Scientist: How does the starting nanobody sit on its target, an NmrA-like domain-containing protein from Rhizopus?

Target: MHTTIITNGDSLLGYAVAFKFLTTSKSESRKYRIFCREKQTLKELELLGAEVIETDYKDEALMCRMLRGVSYIMLVPEYSSNRIKEAQLIMECAKKEKVDYMTLFS

Starting design: QVQLVESGGGLVQAGGSLRLSCAASGIGGIILYMAWYRQDPGKQRALVARIILRGLTLYDDSVKGRFTISRDNAKNTVHLQMNSLKPEDTAVYYCNARGFRGGANYWGQGTQVTVSS

The predicted pose of the binder on its target:
């Protein structure tokens, strides 16, 4: 079982990345966990098999729990005044949870 | 100026059909989905059906199998085919166009649907 995190799934780029992986993935051993700020817009991704997690990227306990056992993190950028701080929290939790791979998607 | 204009509402007997249409104009951003909501007096608007740009649809359970949403992306127009109407379907129906986070969220003025027994 390989769990992949995709961040900012309610942004244009994050949604497009998530949708592409969900519709082209052939393996039941691949799971996608989508982080977003507003999960109401992502119900269709749940129908495609994604686990959608609503977060403001500030809750360290939640973030570390959601990264436990995760194989890959796809950091999808979005313009916000807090984007560096959000990425720092994700990276800190990824180190604590020993996530093997992290990629900046751009 | 963004405008969402609903049409097709009216009075119909139970078991009948109506087709709602919503034409969007003046939208300058990318729209993730177009939707129909209903509002009962004293309640929040509730989703009836929505359709994303790629064509995937979502329906409230109470209308599944009876209502069909469709979208003409070239004209930013959405339709709701309402079949097998029941008195419980009586409400004001609103067209909604929703963008991605931080983007558009536009509403029409609503159209009345009344289903008599």
């Amino acid at each position: 079982m390989h769990t992949t995190i995709i961040t900012n799934g309610d942004s244009l780029l994050g949604y497009a990345v998530a949708f592409k992986f969900l519709t082209t993935s052939k393996s039941e051993s691949r799971k996608y966990r989508i982080f977003c700020r507003e999960k109401q817009t992502l119900k269709e991704l749940e129908l495609l098999g994604a686990e959608v997690i609503e977060t403001d990227y500030k809750d360290e306990a939640l973030m570390c729990r959601m990264l436990r056992g995760v194989s890959y993190i796809m950091l999808v950028p979005e313009y916000s005044s807090n984007r560096i701080k959000e990425a720092q929290l994700i990276m800190e939790c990824a180190k604590k949870e020993k996530v093997d791979y992290m990629t900046l998607f751009s | 100026q963004v405008q969402l204009v609903e049409s097709g509402g009216g009075l119909v007997q139970a078991g009948g059909s109506l087709r709602l249409s919503c034409a969007a104009s003046g939208i300058g951003g990318i729209i993730l989905y177009m939707a129909w909501y209903r509002q009962d007096p004293g309640k929040q608007r509730a989703l009836v059906a929505r359709i994303i740009l790629r064509g995937l649809t979502l329906y409230d359970d109470s209308v599944k199998g009876r209502f069909t949403i469709s979208r003409d992306n070239a004209k930013n127009t959405v339709h709701l085919q309402m079949n097998s109407l029941k008195p419980e379907d009586t409400a004001v129906y609103y067209c909604n166009a929703r963008g991605f986070r931080g983007g558009a969220n536009y509403w029409g003025q609503g159209t009345q649907v009344t289903v008599s027994s």

Colleague: Numbering each chain sequentially, CDR1's Ile30, Leu32 and Tyr33 meet target Leu12, Tyr15 and Thr41, respectively. In CDR2, Arg50 forms a salt bridge with target Glu44 and hydrogen-bonds to the Gln40 backbone, while Ile52, Leu56 and Leu58 lie along the same helix. In CDR3, Arg98 pairs with target Glu38, Phe100 covers Ser11, Leu12 and Tyr15, and Arg101 reaches Asp10 and Glu78. All structures and outcomes here are computed predictions, not measurements.

Scientist: What does Leu56Tyr + Leu58Ser do?

Colleague: It ranks far worse. These leucines rested against target Glu44, Leu48 and Lys43, and the variant cannot be placed reliably. Extra bulk at 56 or lost nonpolar surface at 58 could be responsible.

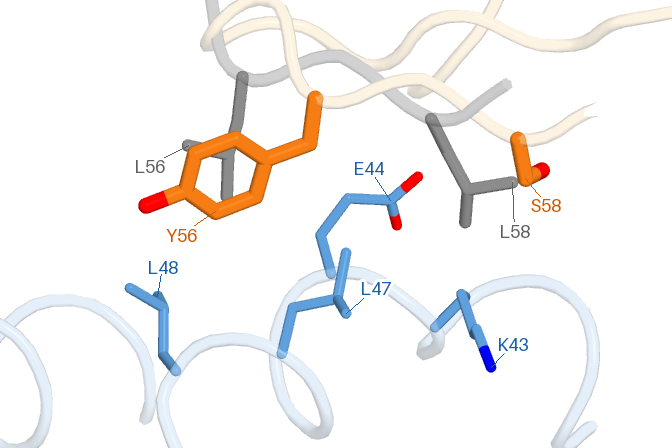
Leu56Tyr + Leu58Ser near target Lys43, Glu44, Leu47 and Leu48, with old side chains gray, new ones orange and target residues blue. Throughout, dashed lines are the polar contacts of just the one model drawn; the text follows the consensus of the predictions, so the two can differ.

Scientist: And Arg54Ala, in CDR2?

Colleague: It is superior by the score and becomes the template. Alanine keeps arginine's contact with target Phe19, suggesting that this aromatic patch has no need for a long, charged side chain.

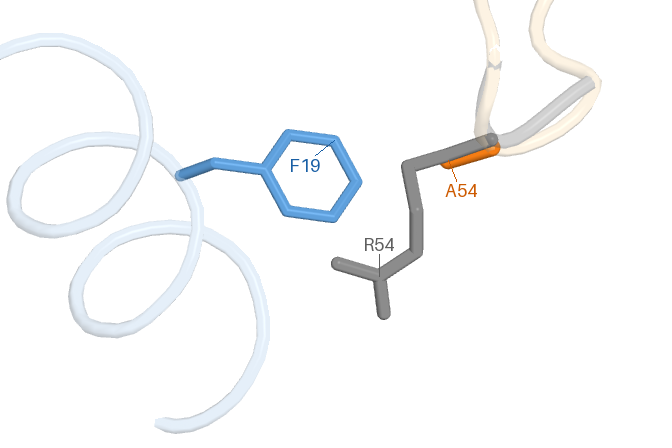
Arg54Ala beside target Phe19.

Scientist: How about Arg50Thr?

Colleague: We expect a much weaker binder. Threonine is too short and uncharged to reproduce arginine's bonds to target Glu44 and the Gln40 backbone. No dependable pose emerges, so those bonds probably anchor the nanobody.

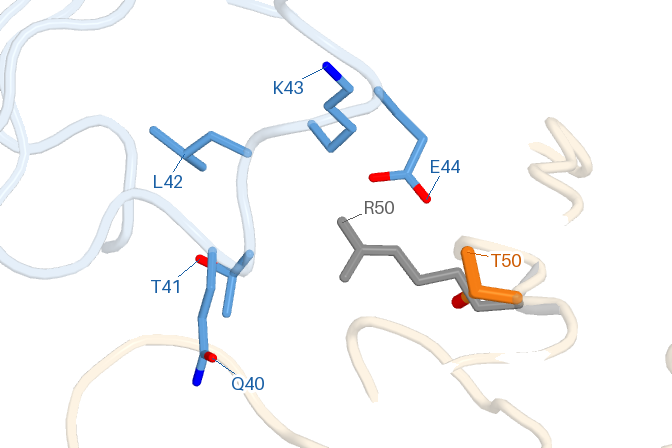
Arg50Thr laid onto the earlier pose, with target Gln40 through Glu44.

Scientist: Next is Leu32Phe + Asn105Asp.

Colleague: That is far inferior by the score, with uncertain placement. Leu32 touched target Tyr15 and Thr41, where a rigid ring may fit poorly. CDR3's Asn105 had no consistent contact, but its new charge could also matter.

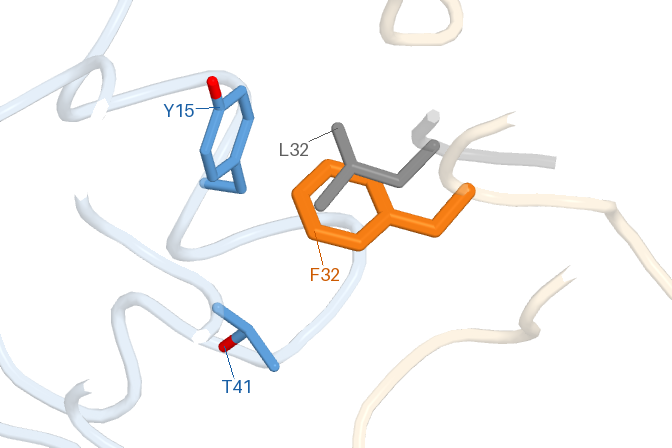
Leu32Phe near target Tyr15 and Thr41.

Scientist: What about Leu32Ile + Leu58Tyr?

Colleague: It ranks much worse, without a trustworthy pose. Isoleucine branches closer to the backbone, which may not suit target Tyr15 and Thr41. Alternatively, tyrosine may crowd target Lys43 and Leu47, where Leu58 lay.

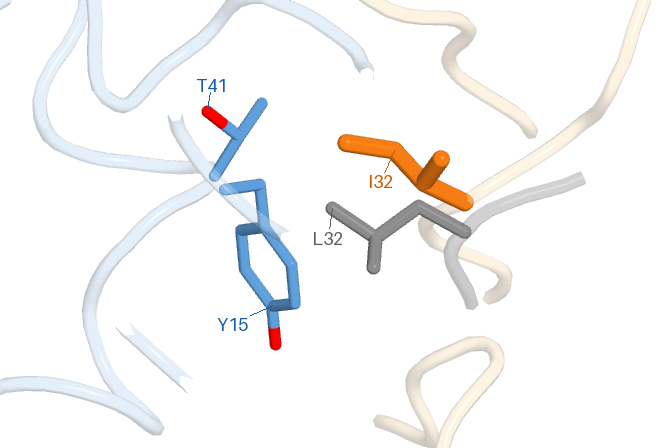
Leu32Ile near target Tyr15 and Thr41.

Scientist: And Ile30Pro + Leu32Met?

Colleague: The pair is expected to bind more strongly and becomes the template. Pro30 retains target Leu12, while Met32 adds Asp10 and Leu42 to Tyr15 and Thr41, although binder Arg101 loses its Asp10 salt bridge. Flexible methionine may fit better, or proline may steady CDR1; their contributions cannot be separated.

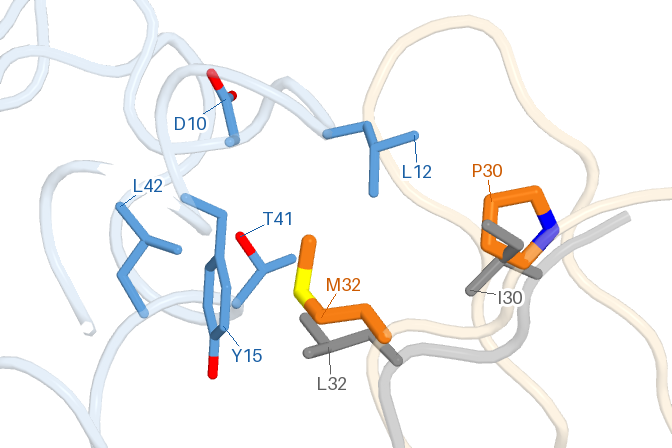
Ile30Pro + Leu32Met with target Asp10, Leu12, Tyr15, Thr41 and Leu42.

Scientist: How does Leu58Glu + Phe100Tyr fare?

Colleague: Far worse in the ranking, and its position is unresolved. Leu58 touched target Lys43, Glu44 and Leu47, so glutamate might be repelled by Glu44. Tyrosine's hydroxyl might also be awkward to bury against target Ser11, Leu12 and Tyr15.

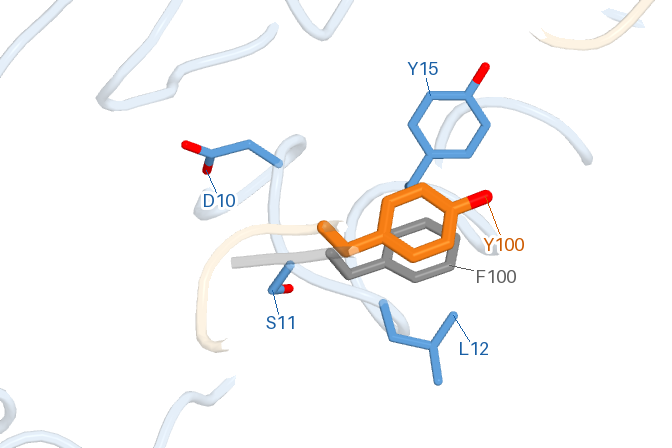
Phe100Tyr near target Asp10, Ser11, Leu12 and Tyr15.

Scientist: What happens with Tyr33Phe + Ala54Asp?

Colleague: Predicted binding is much weaker, with no reliable arrangement. The ring that met target Thr41 loses its hydroxyl, and a negative charge replaces the alanine beside target Phe19. That charge seems unsuitable, but either edit could be responsible.

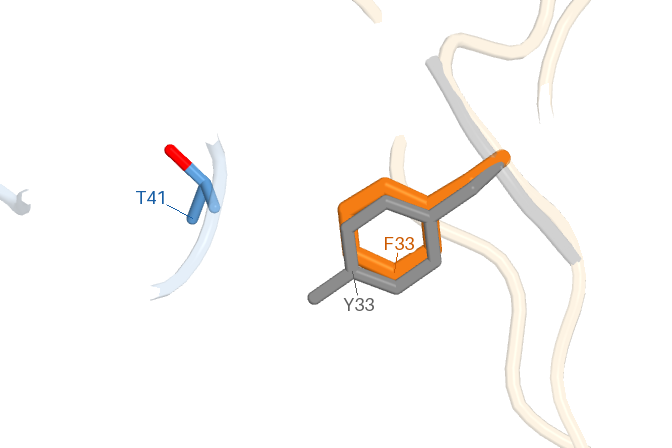
Tyr33Phe laid onto the earlier pose, beside target Thr41.

Scientist: And Tyr33Arg + Arg101Asn?

Colleague: This is far inferior by the score and has no convincing pose. The aromatic ring against target Thr41 is gone, and asparagine cannot supply Arg101's salt bridge to target Glu78. Both losses plausibly matter.

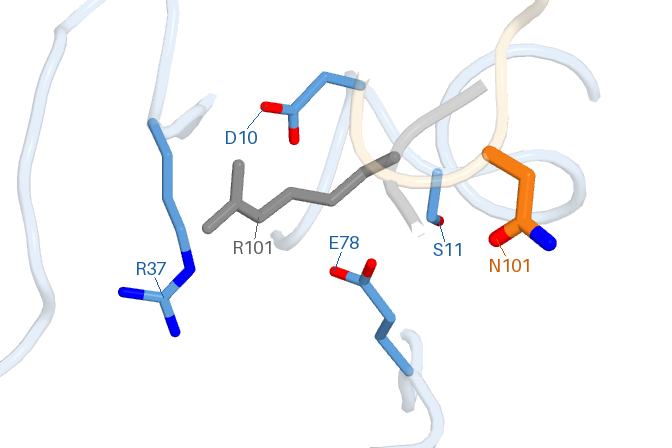
Arg101Asn near target Asp10, Ser11, Arg37 and Glu78.

Scientist: What of Ile52Met + Ala54Tyr?

Colleague: It ranks better and is the new template. Position 52 keeps target Glu44 and trades Phe19 for Tyr15. Where alanine reached only Phe19, Tyr54 spans target Tyr15, Ala16 and Phe19. Binder Leu56 also gains Phe19, though Met32 leaves Tyr15. Together, the edits appear to cover this nonpolar helix face more fully.

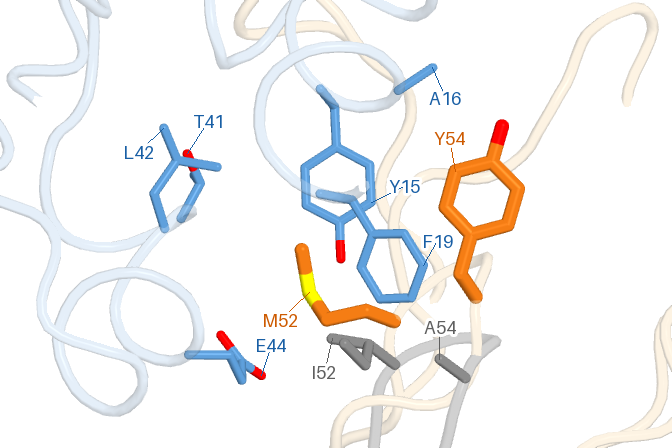
Ile52Met + Ala54Tyr with target Tyr15, Ala16, Phe19 and Glu44.

Scientist: Then Met52Arg?

Colleague: It is expected to be a weaker binder, so methionine stays. Arginine keeps target Tyr15 and Glu44, adding hydrogen bonds to Tyr15 and the Thr41 backbone and a salt bridge to Glu44. Binder Leu53 gains Tyr15, while Met32 loses Leu42. These contacts don't explain the decline; perhaps burying another charge near binder Arg50 costs more than the bonds repay.

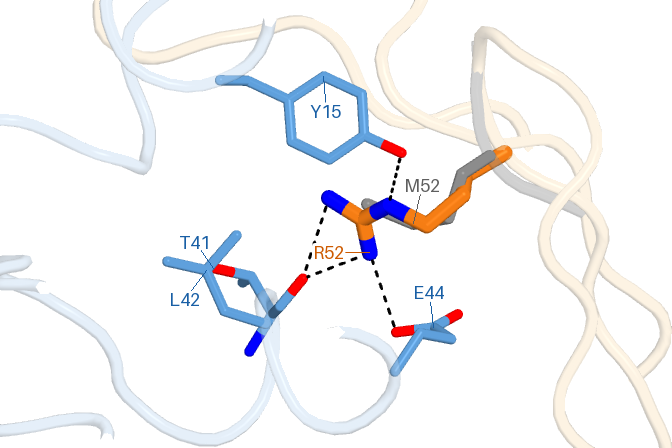
Met52Arg with target Tyr15, Thr41, Leu42 and Glu44.

Scientist: How about Arg50Tyr + Arg101Lys?

Colleague: The ranking is far worse. Tyr50 only grazes target Lys43, giving up the bonds to Glu44 and Gln40. Lys101 holds neither target Asp10 nor Glu78, and binder Met32, Tyr33 and Leu56 lose contacts too. This fits an anchoring role for Arg50, without isolating it.

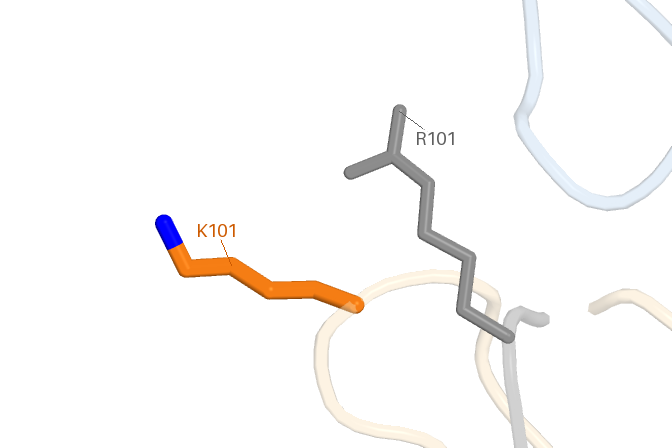
Arg101Lys with the old binder laid onto the new pose, and no target residue near enough to draw.

Scientist: And Tyr54His + Phe100Arg?

Colleague: We expect far weaker binding, and the placement is unreliable. Tyr54 and Phe100 both met target Tyr15, with Ala16 and Phe19 under the first and Leu12 under the second. More polar replacements probably suit that surface poorly.

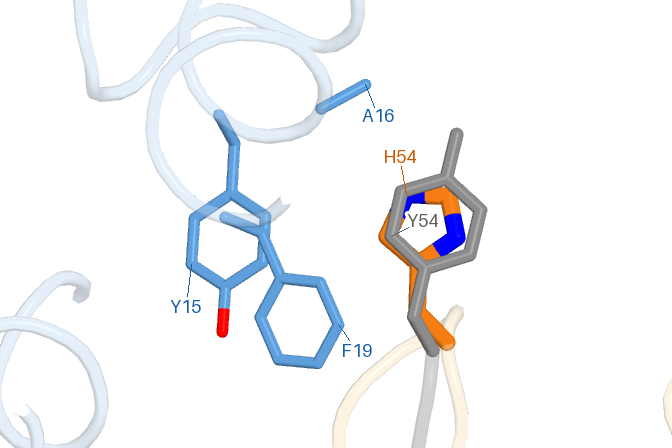
Tyr54His near target Tyr15, Ala16 and Phe19.

Scientist: What does Tyr54Ile + Arg101Met give?

Colleague: A design far inferior by the score. Ile54 keeps target Tyr15 and Phe19 but misses Ala16. Met101 preserves the backbone hydrogen bond to target Asp10 and adds Asn8, Ser11 and Arg37. However, binder Pro30, Met32 and Leu56 lose target Leu12, Leu42 and Leu48, respectively, which may outweigh those gains.

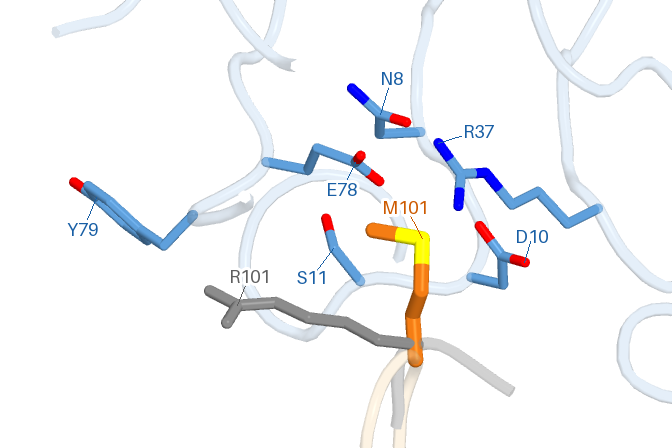
Arg101Met with target Asn8, Asp10, Ser11, Arg37 and Glu78.

Scientist: And Tyr33Thr + Leu58Lys?

Colleague: It ranks much worse. Thr33 loses target Thr41, and Lys58 loses target Lys43 and Glu44. The nanobody shifts, gaining contacts with Tyr15 but breaking binder Arg50's bonds to Gln40 and Glu44. A missing ring or repulsion between the lysines could explain this.

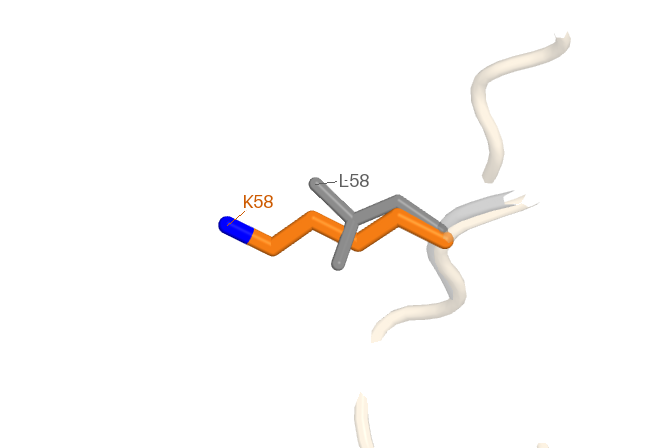
Leu58Lys with the old binder laid onto the new pose, and no target residue near enough to draw.

Scientist: What about Leu53Ile + Gly99Val?

Colleague: It is superior by the score and becomes the template. In CDR2, Leu53 only brushed target Leu12 and Tyr15, whereas Ile53 sits against Tyr15. Val99 stays clear of the target, like the glycine, but might stiffen CDR3. Binder Phe100 gains target Asp10, while Met32 loses Leu42 and Arg101 loses Asp10 and Glu78, so the contacts only partly explain the result.

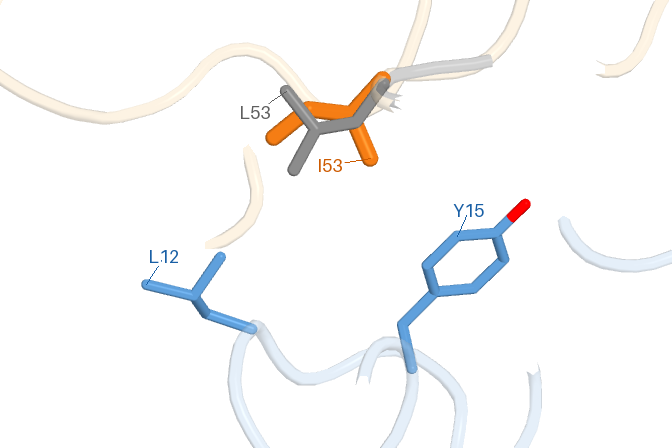
Leu53Ile near target Leu12 and Tyr15.

Scientist: Which design is best overall?

Colleague: That last template, which ranks far better than the start and has a confidently modelled interface. It carries Ile30Pro + Leu32Met + Ile52Met + Leu53Ile + Arg54Tyr + Gly99Val.

Final design: QVQLVESGGGLVQAGGSLRLSCAASGIGGPIMYMAWYRQDPGKQRALVARIMIYGLTLYDDSVKGRFTISRDNAKNTVHLQMNSLKPEDTAVYYCNARVFRGGANYWGQGTQVTVSS

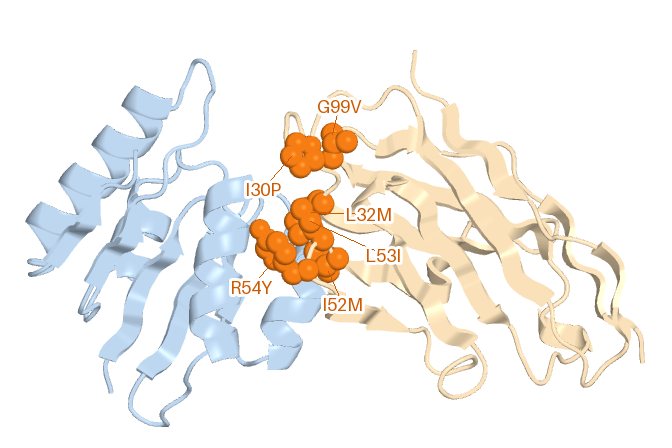
The final complex, with the target pale blue, the binder pale orange and side chains that differ from the start as orange spheres.

Scientist: So what does this target want from a binder?

Colleague: The predictions favor nonpolar and aromatic cover over target Leu12, Tyr15, Ala16 and Phe19, supplied by binder Pro30, Met52, Ile53, Tyr54 and Phe100. Along the other helix, they favor flexible Met32 and aromatic Tyr33 at target Thr41, and leucines at 56 and 58 against target Lys43, Glu44 and Leu48. Positive charge is favored in specific places: binder Arg50 at target Glu44, and Arg98, which no round changes, at Glu38.

The clearest things to avoid are losing Arg50 and putting arginine at 52; even alanine outranks arginine at 54. Replacing binder Tyr33, Leu56, Leu58, Phe100 or Arg101 also looks risky, though that evidence comes only from paired edits. Overall, the predictions favor a close nonpolar fit around the existing salt bridges over simply adding polar bonds.